A tryptophan on one of the target's β-strands is the landmark of this site, which also offers leucines, arginines and a glutamine. The target is a PilZ domain-containing protein from Actinoplanes, possibly a single domain of it.

Target sequence: MTITVPAGSSLTLRCPGSEAIVLVTLAEVKAAFVEELPPIPVLSLDGPGVRRIGVLELVTSAGVTWVEGEMRDDLLRVIGDAPAGVVQRRTSVRQSGPFPADGTAQVVTAESRRLVSLAGRVEDISSDGLLMRADVPSLPYGIERLLLHLSMPWGEMTAAVTVVDQRADLLRGTFEWVEPGAADALAAFMASR

Starting minibinder: SALRRSIGRTYRRDMRAKAYVARLADEVEHALGATPEQLAAAEQVWLNIFEELFDLMVEEARQ

The two are predicted to dock like this:
């Protein structure tokens, strides 16, 4: 049996003492056994340079399994079996989506600047930023700024976002500004987990 | 247009931004015509609104 992790899948890495993070796979990987999976290219809210180790919930062609995973430099590696009893209640929470979002994106090229409408869903959000998937198969290259309206479970949220990474239909950005009332609600929600 | 509605929704709670947008939107609607040149000018006005609003939001956050 071949174990397959599909491209575009959302995976969750639960790190001790921190919020769980959402990872979106960028390529399909395969192996005969889960522990032999090659490094999985991913995009996450954290971006490059951040190293995280935790319990990885893998959804594969063979079902759901738990392993110890390491995320670093946009690569996710299975580094061991999940320790006995490691599947426990999370001690922190991220706001895993989908949260509907729509707004306006500024596209910047060498020759011009222009605006395009953008709609999609936020896959993951923190006090500092978001990971968004657009409702189209690919976005124009050069998106640098977003003005977004998010429909969060606790209310509406407006934010100004600087895009720090863009791949196909995914945007990773940091908040430059969050609507004042919404900023307090977001901070409280992040703290409640 | 869709862009106008998106921008308006984004900052409807910021009274300073609302007043600014309302003024510029009135100027755009007054200048709108049927020619491609007039439509391009209207798009440029909305780009300017976006850039100014974004810069104001960044400046506000730094205070």
């Amino acid at each position: 049996m071949t174990i397959t992790v599909p491209a575009g899948s959302s995976l969750t890495l639960r790190c001790p003492g921190s919020e769980a993070i959402v990872l979106v796979t960028l390529a399909e990987v395969k192996a005969a056994f889960v522990e032999e999976l090659p490094p999985i290219p991913v995009l996450s809210l954290d971006g490059p340079g951040v190293r995280r180790i935790g319990v990885l919930e893998l959804v594969t062609s063979a079902g759901v399994t738990w392993v110890e995973g390491e995320m670093r430099d946009d690569l996710l590696r299975v580094i061991g079996d999940a320790p006995a009893g490691v599947v426990q209640r999370r001690t922190s929470v991220r706001q895993s989506g989908p949260f509907p979002a729509d707004g306006t994106a500024q596209v910047v090229t060498a020759e011009s600047r222009r605006l395009v409408s953008l709609a999609g869903r936020v896959e993951d959000i923190s006090s500092d930023g978001l990971l968004m998937r657009a409702d189209v198969p690919s976005l124009p290259y050069g998106i640098e700024r977003l003005l977004l309206h998010l429909s969060m479970p606790w209310g509406e949220m407006t934010a100004a976002v600087t895009v720090v990474d863009q791949r196909a239909d995914l945007l990773r950005g940091t908040f430059e500004w969050v609507e004042p009332g919404a900023a307090d609600a977001l901070a409280a929600f992040m703290a409640s987990r | 247009s869709a862009l106008r509605r998106s921008i308006g929704r984004t900052y409807r709670r910021d009274m300073r931004a609302k007043a600014y947008v309302a003024r510029l939107a009135d100027e755009v609607e007054h200048a709108l015509g049927a020619t491609p040149e007039q439509l391009a000018a209207a798009e440029q006005v909305w780009l300017n609104i976006f850039e100014e609003l974004f810069d104001l939001m960044v400046e506000e956050a730094r205070q």

Every structure here, and every gain or loss in binding, was estimated by computer rather than measured. The binder had 63 residues, so positions above 100 belong to the target. Initially its second helix made the contacts, running from L47 beside the target's R113 and L115 to A61 beside that tryptophan, W177.

Trial 1 combined S6Q and F54L. S6 had no lasting target contact, while F54 rested against R145, L147, A160, V161 and E176. The predicted effect was negative. The variant could not be placed reliably on the target, perhaps because leucine covered less of that broad patch than an aromatic ring.

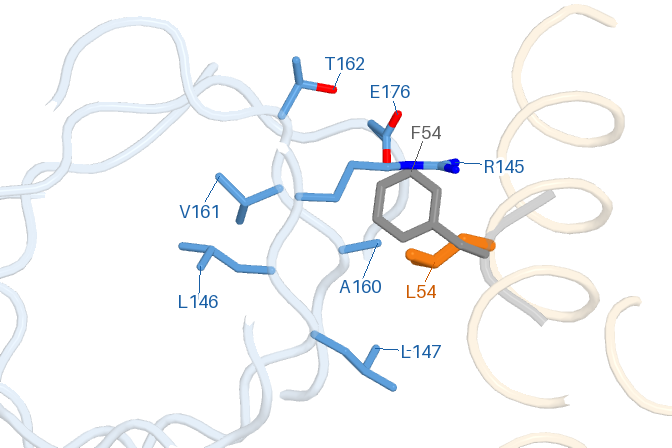
F54L near R145, L147 and A160, with the old side chain gray, the new one orange and target residues blue. In every panel, a dashed line is a polar contact in that particular model; only those that persist from model to model count as bonds in the text.

Trial 2 made F50S and E51Q. F50 lay against T104, Q106, L115, R145 and L147, and E51 formed a hydrogen bond to Q106 and a salt bridge with R113. Predicted affinity decreased, and no dependable binding mode emerged. Losing the ring, the charge or both could have been responsible.

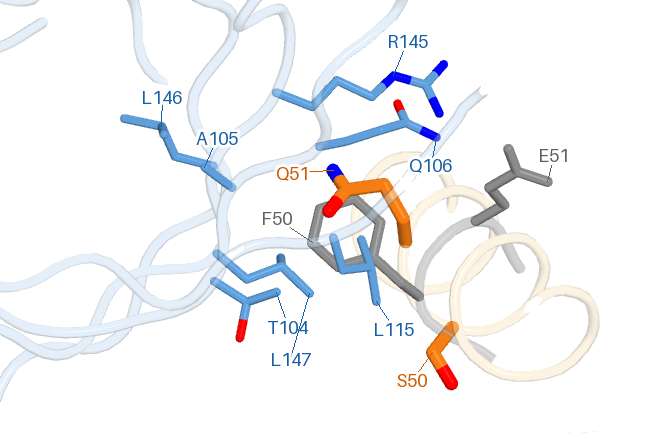
F50S and E51Q overlaid on the earlier pose, near Q106, L115 and L147.

Trial 3 introduced R13E and K18E in the first helix, where neither residue consistently touched the target. The variant scored below the starting design, with an uncertain placement. The contacts did not explain this, although two charge reversals might have disturbed the binder itself.

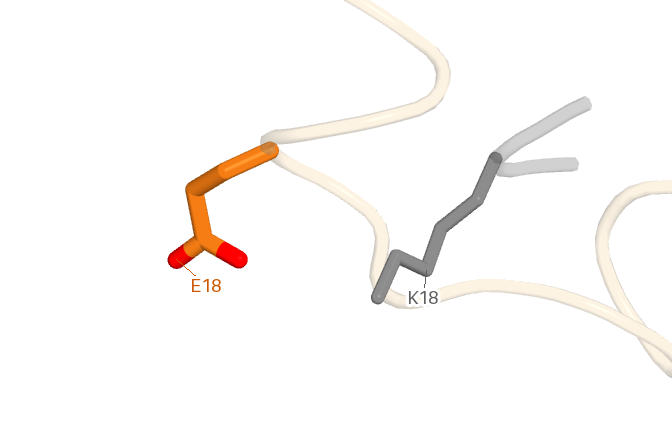
K18E overlaid on the earlier pose, with no target residue close enough to draw.

Trial 4 paired F54W, at the patch around A160, with E60D, where the glutamate only grazed W177. This design was expected to be a stronger binder, and both substitutions were carried forward.

The binder shifted. W54 kept the phenylalanine's partners except L147, D60 lay against W177 and hydrogen-bonded to it, and R9 gained a hydrogen bond to the target's H149. The D55–R145 salt bridge disappeared, as did the M57–A160 and V58–E176 contacts. A broader ring and a shorter, better-placed acid may both have outweighed those losses.

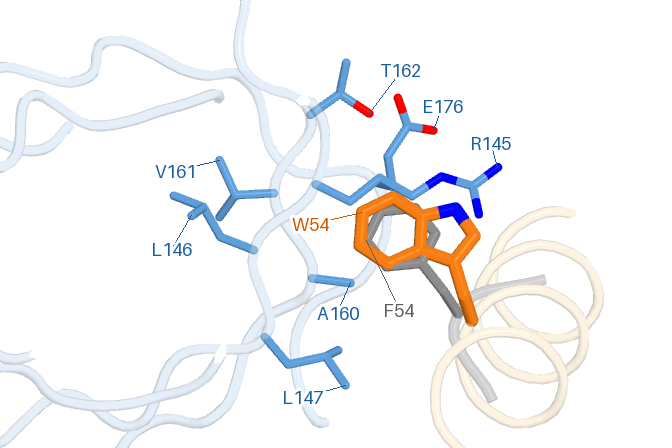
F54W among R145, A160, V161 and E176.

Trial 5 tested W54F and E59I. W54 covered R145, A160, V161 and E176, whereas E59 had no regular partner on the target. The pair was predicted to impair binding and gave no trustworthy pose. Because E59 lay outside the interface, the smaller ring was the likelier cause.

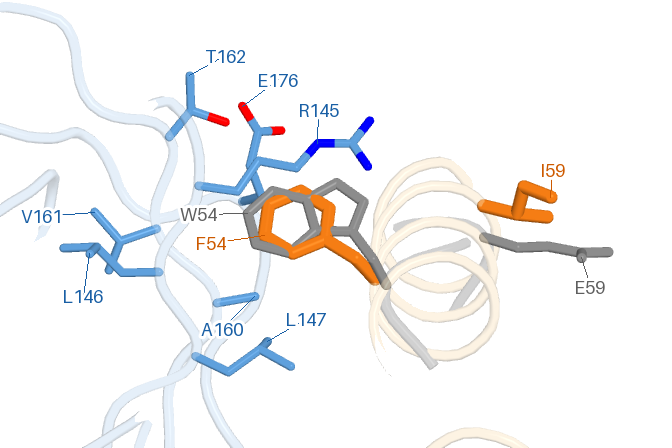
W54F and E59I, with R145, A160, V161 and E176.

Trial 6 combined W54F, at the same patch, with E51V, replacing the partner of Q106 and R113. Predicted affinity fell sharply, and the binder's position was unresolved. Valine can form neither of glutamate's polar bonds, which plausibly compounded the change of ring.

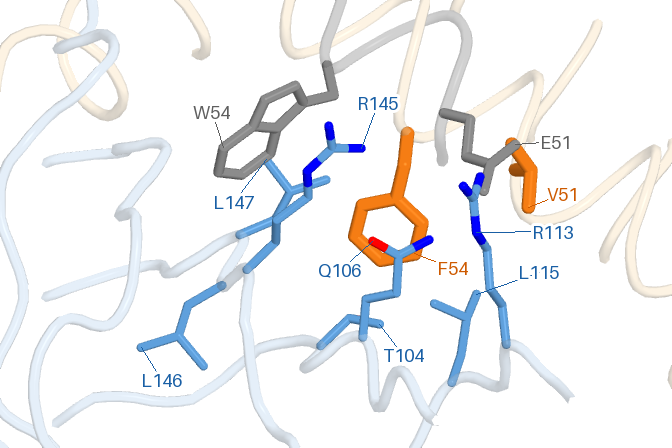
W54F and E51V overlaid on the earlier pose, near Q106, R113 and R145.

Trial 7 made L47V and E51I. L47 touched Q106, R113 and L115, next to E51's bonds with Q106 and R113. The variant scored far below the best design so far and had no convincing pose. Besides removing the acid, these substitutions added two β-branched residues, which tend to suit helices less well.

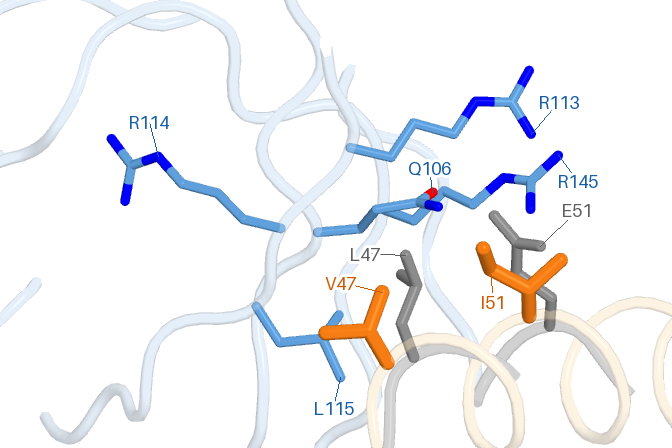
L47V and E51I beside Q106, R113 and L115.

Trial 8 introduced S6R and A61G. S6 brushed L147, and A61 sat against W177. The predicted effect was strongly positive, and both substitutions were kept.

Neither new residue did much directly: R6 had no persistent target contact, and G61 only skimmed E176 and W177. However, the binder moved again, and although R9 lost H149, the first helix brought R4 against P180, I7 against W177 and Y11 against L147. Removing alanine's methyl group may have allowed this seating, but the arginine could also have contributed.

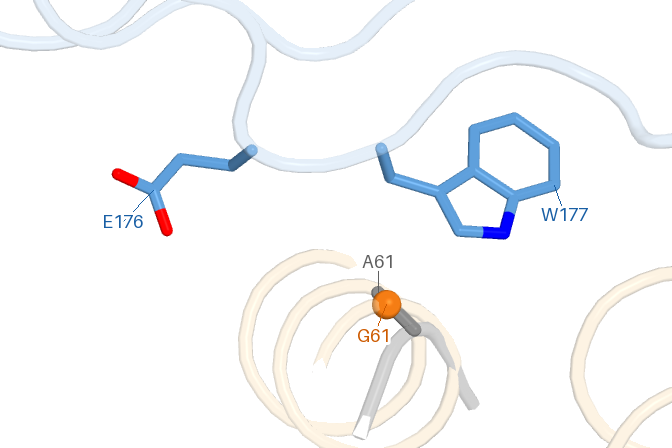
A61G beside E176 and W177.

Trial 9 tested R4Y and D60M, altering R4's contact with P180 and D60's packing and hydrogen bond with W177. The result was expected to be a much weaker binder, with no reliable placement. Methionine is a poor hydrogen-bond partner, and tyrosine may have fitted badly beside the proline.

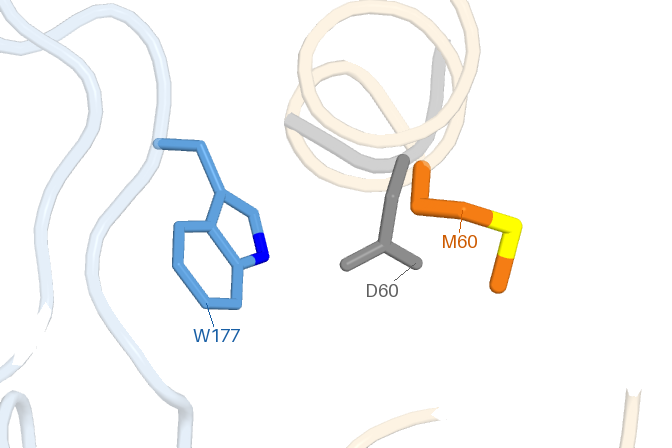
D60M next to W177.

Trial 10 combined K18E and L53K. K18 by now hydrogen-bonded to T104 and the backbone of G103, while L53 lightly touched L147. Predicted affinity decreased greatly, leaving the pose in doubt. Glutamate cannot donate hydrogen bonds as lysine does, and a charge at position 53 may have been unwelcome near the target's leucine.

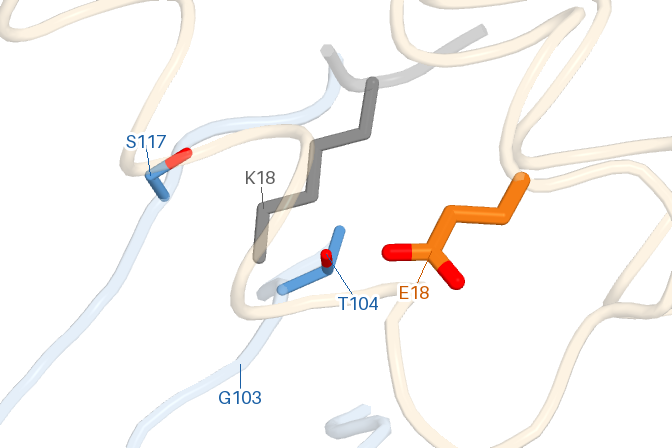
K18E overlaid on the earlier pose, near G103, T104 and S117.

Trial 11 made M57V and G61Y. M57 nestled against L147 and W177, and G61 was just within reach of E176 and W177. These substitutions were predicted to impair binding severely, and no clear arrangement emerged. Valine probably lacked methionine's reach, while tyrosine may have crowded W177.

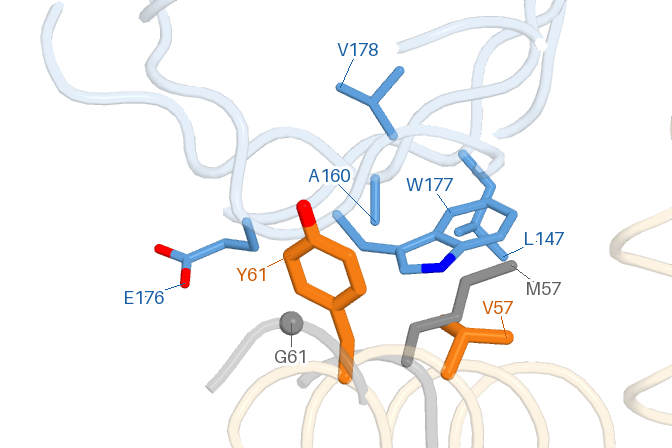
M57V and G61Y near L147, E176 and W177.

Trial 12 paired D14R with F50L. D14 made only glancing contact with L147, whereas F50 still spanned T104, Q106, L115, R145 and L147. The variant scored well below the best design so far and could not be positioned with confidence. Leucine may not have replaced the flat ring adequately, or the new arginine may have been repelled by the target's R145.

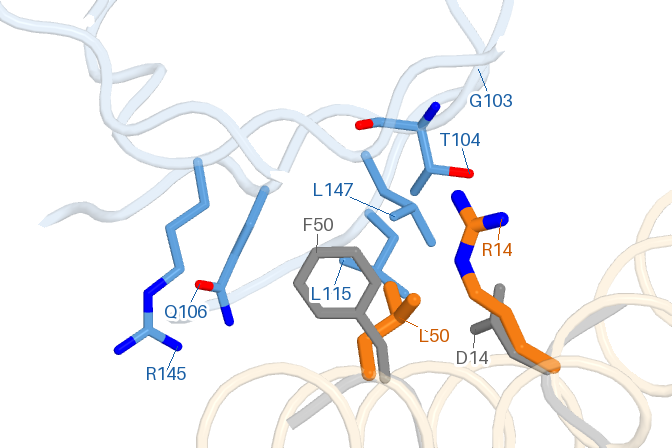
F50L and D14R overlaid on the earlier pose, near L115, R145 and L147.

Trial 13 introduced K18A and M57D, replacing the partner of G103 and T104 and the residue lying against L147 and W177. The predicted effect was strongly negative, with no settled pose. Alanine's side chain cannot hydrogen-bond, and aspartate put a charge against nonpolar groups, so either could have hurt.

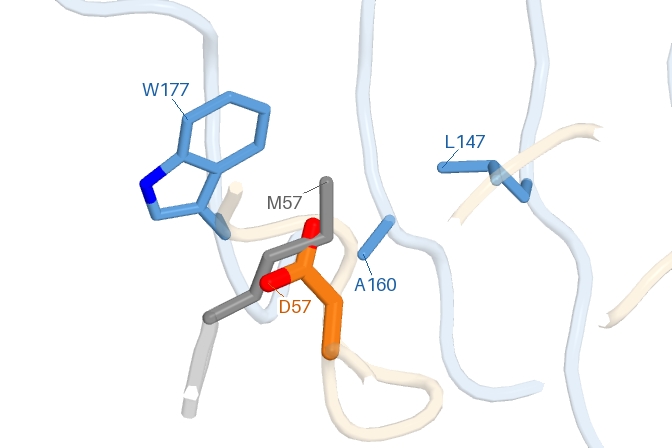
M57D overlaid on the earlier pose, near L147, A160 and W177.

Trial 14 tested W54F and M57F. W54 now touched L146 as well as R145, A160, V161 and E176, and M57 still met L147 and W177. A large decrease in affinity was predicted, and the placement was unreliable. Both new residues were hydrophobic, suggesting that shape mattered too: a smaller ring at 54 or a rigid one at 57 may have fitted poorly.

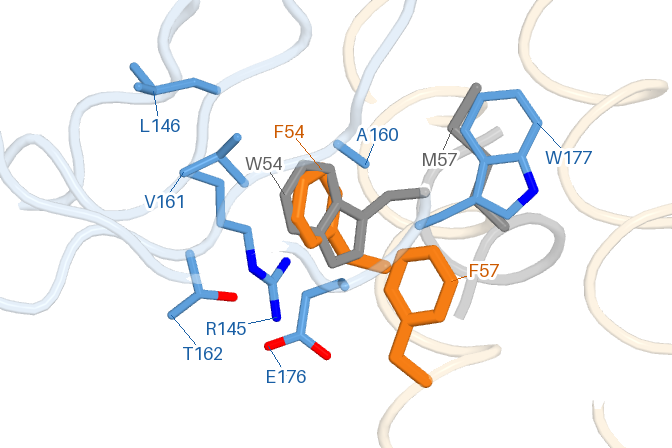
W54F and M57F near R145, A160 and W177.

Trial 15 combined I7Y and D60H. Both original residues leaned on W177, and D60 also hydrogen-bonded to it. This variant was expected to be a far weaker binder and lacked a credible pose. Two bulkier rings may have overcrowded the target's tryptophan.

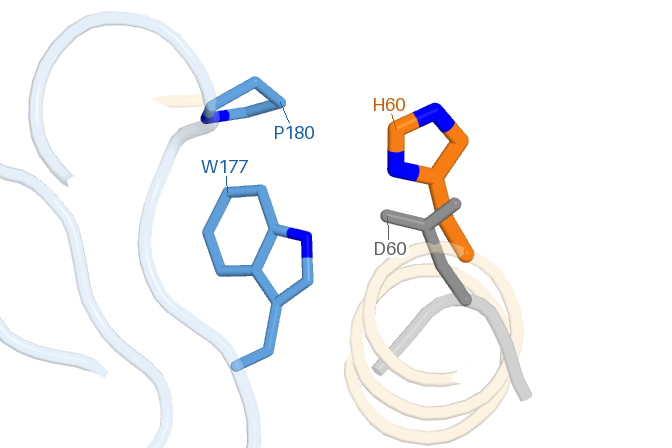
D60H beside W177 and P180.

Trial 16 made F50D and D60V, replacing the ring between L115 and L147 and the acid bonded to W177. It scored below the best design so far.

Here a pose was obtained. D50 hydrogen-bonded to Q106 and touched L115 but missed T104, R145 and L147, and V60 scarcely reached W177. E51 lost its bond to Q106, M57 moved from L147 to A160, and V58 regained E176. The new hydrogen bond apparently just replaced E51's, without making up for the lost packing. Why this pair cost less than the F50L pair was not clear from the contacts.

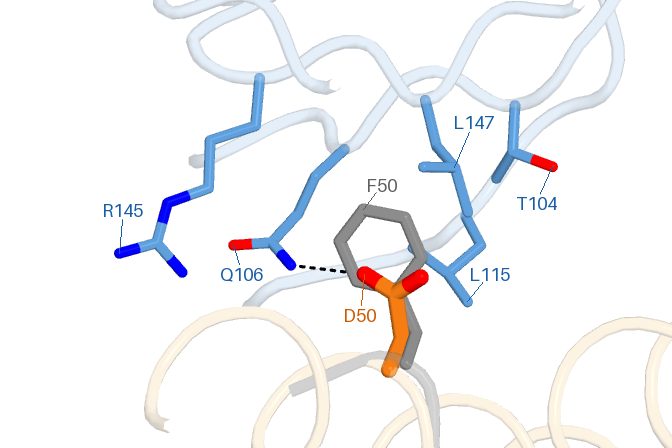
F50D among T104, Q106, L115, R145 and L147.

The best design overall came from trial 8 and carried S6R, F54W, E60D and A61G. It scored far above the start, and its interface was modelled with confidence.

Final sequence: SALRRRIGRTYRRDMRAKAYVARLADEVEHALGATPEQLAAAEQVWLNIFEELWDLMVEDGRQ

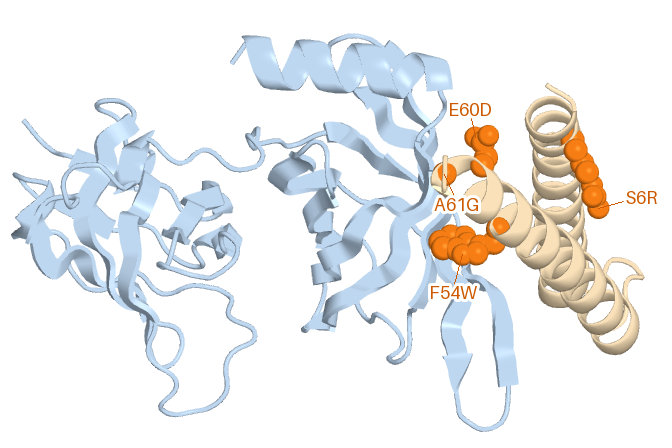
The final complex, with the target pale blue, the binder pale orange and side chains that differ from the start as orange spheres.

The predictions favored a hydrophobic face on the binder's second helix: W46 and L47 against L115, phenylalanine at 50 between L115 and L147, tryptophan at 54 over R145, A160 and V161, and flexible methionine at 57 against L147 and W177. Polar partners bordered it, with glutamate at 51 for Q106 and R113, and aspartate at 60 for W177. The first helix added R4 at P180, I7 at W177, Y11 at L147 and T158, and a hydrogen-bond donor, K18, at G103 and T104.

The predictions disfavored shrinking the rings at 50 and 54, removing the acids at 51 and 60, changing the shape or charge at 57, and adding bulk around W177, where tiny glycine at 61 was favored. Because substitutions came in pairs, these preferences were inferences from recurring patterns rather than isolated effects.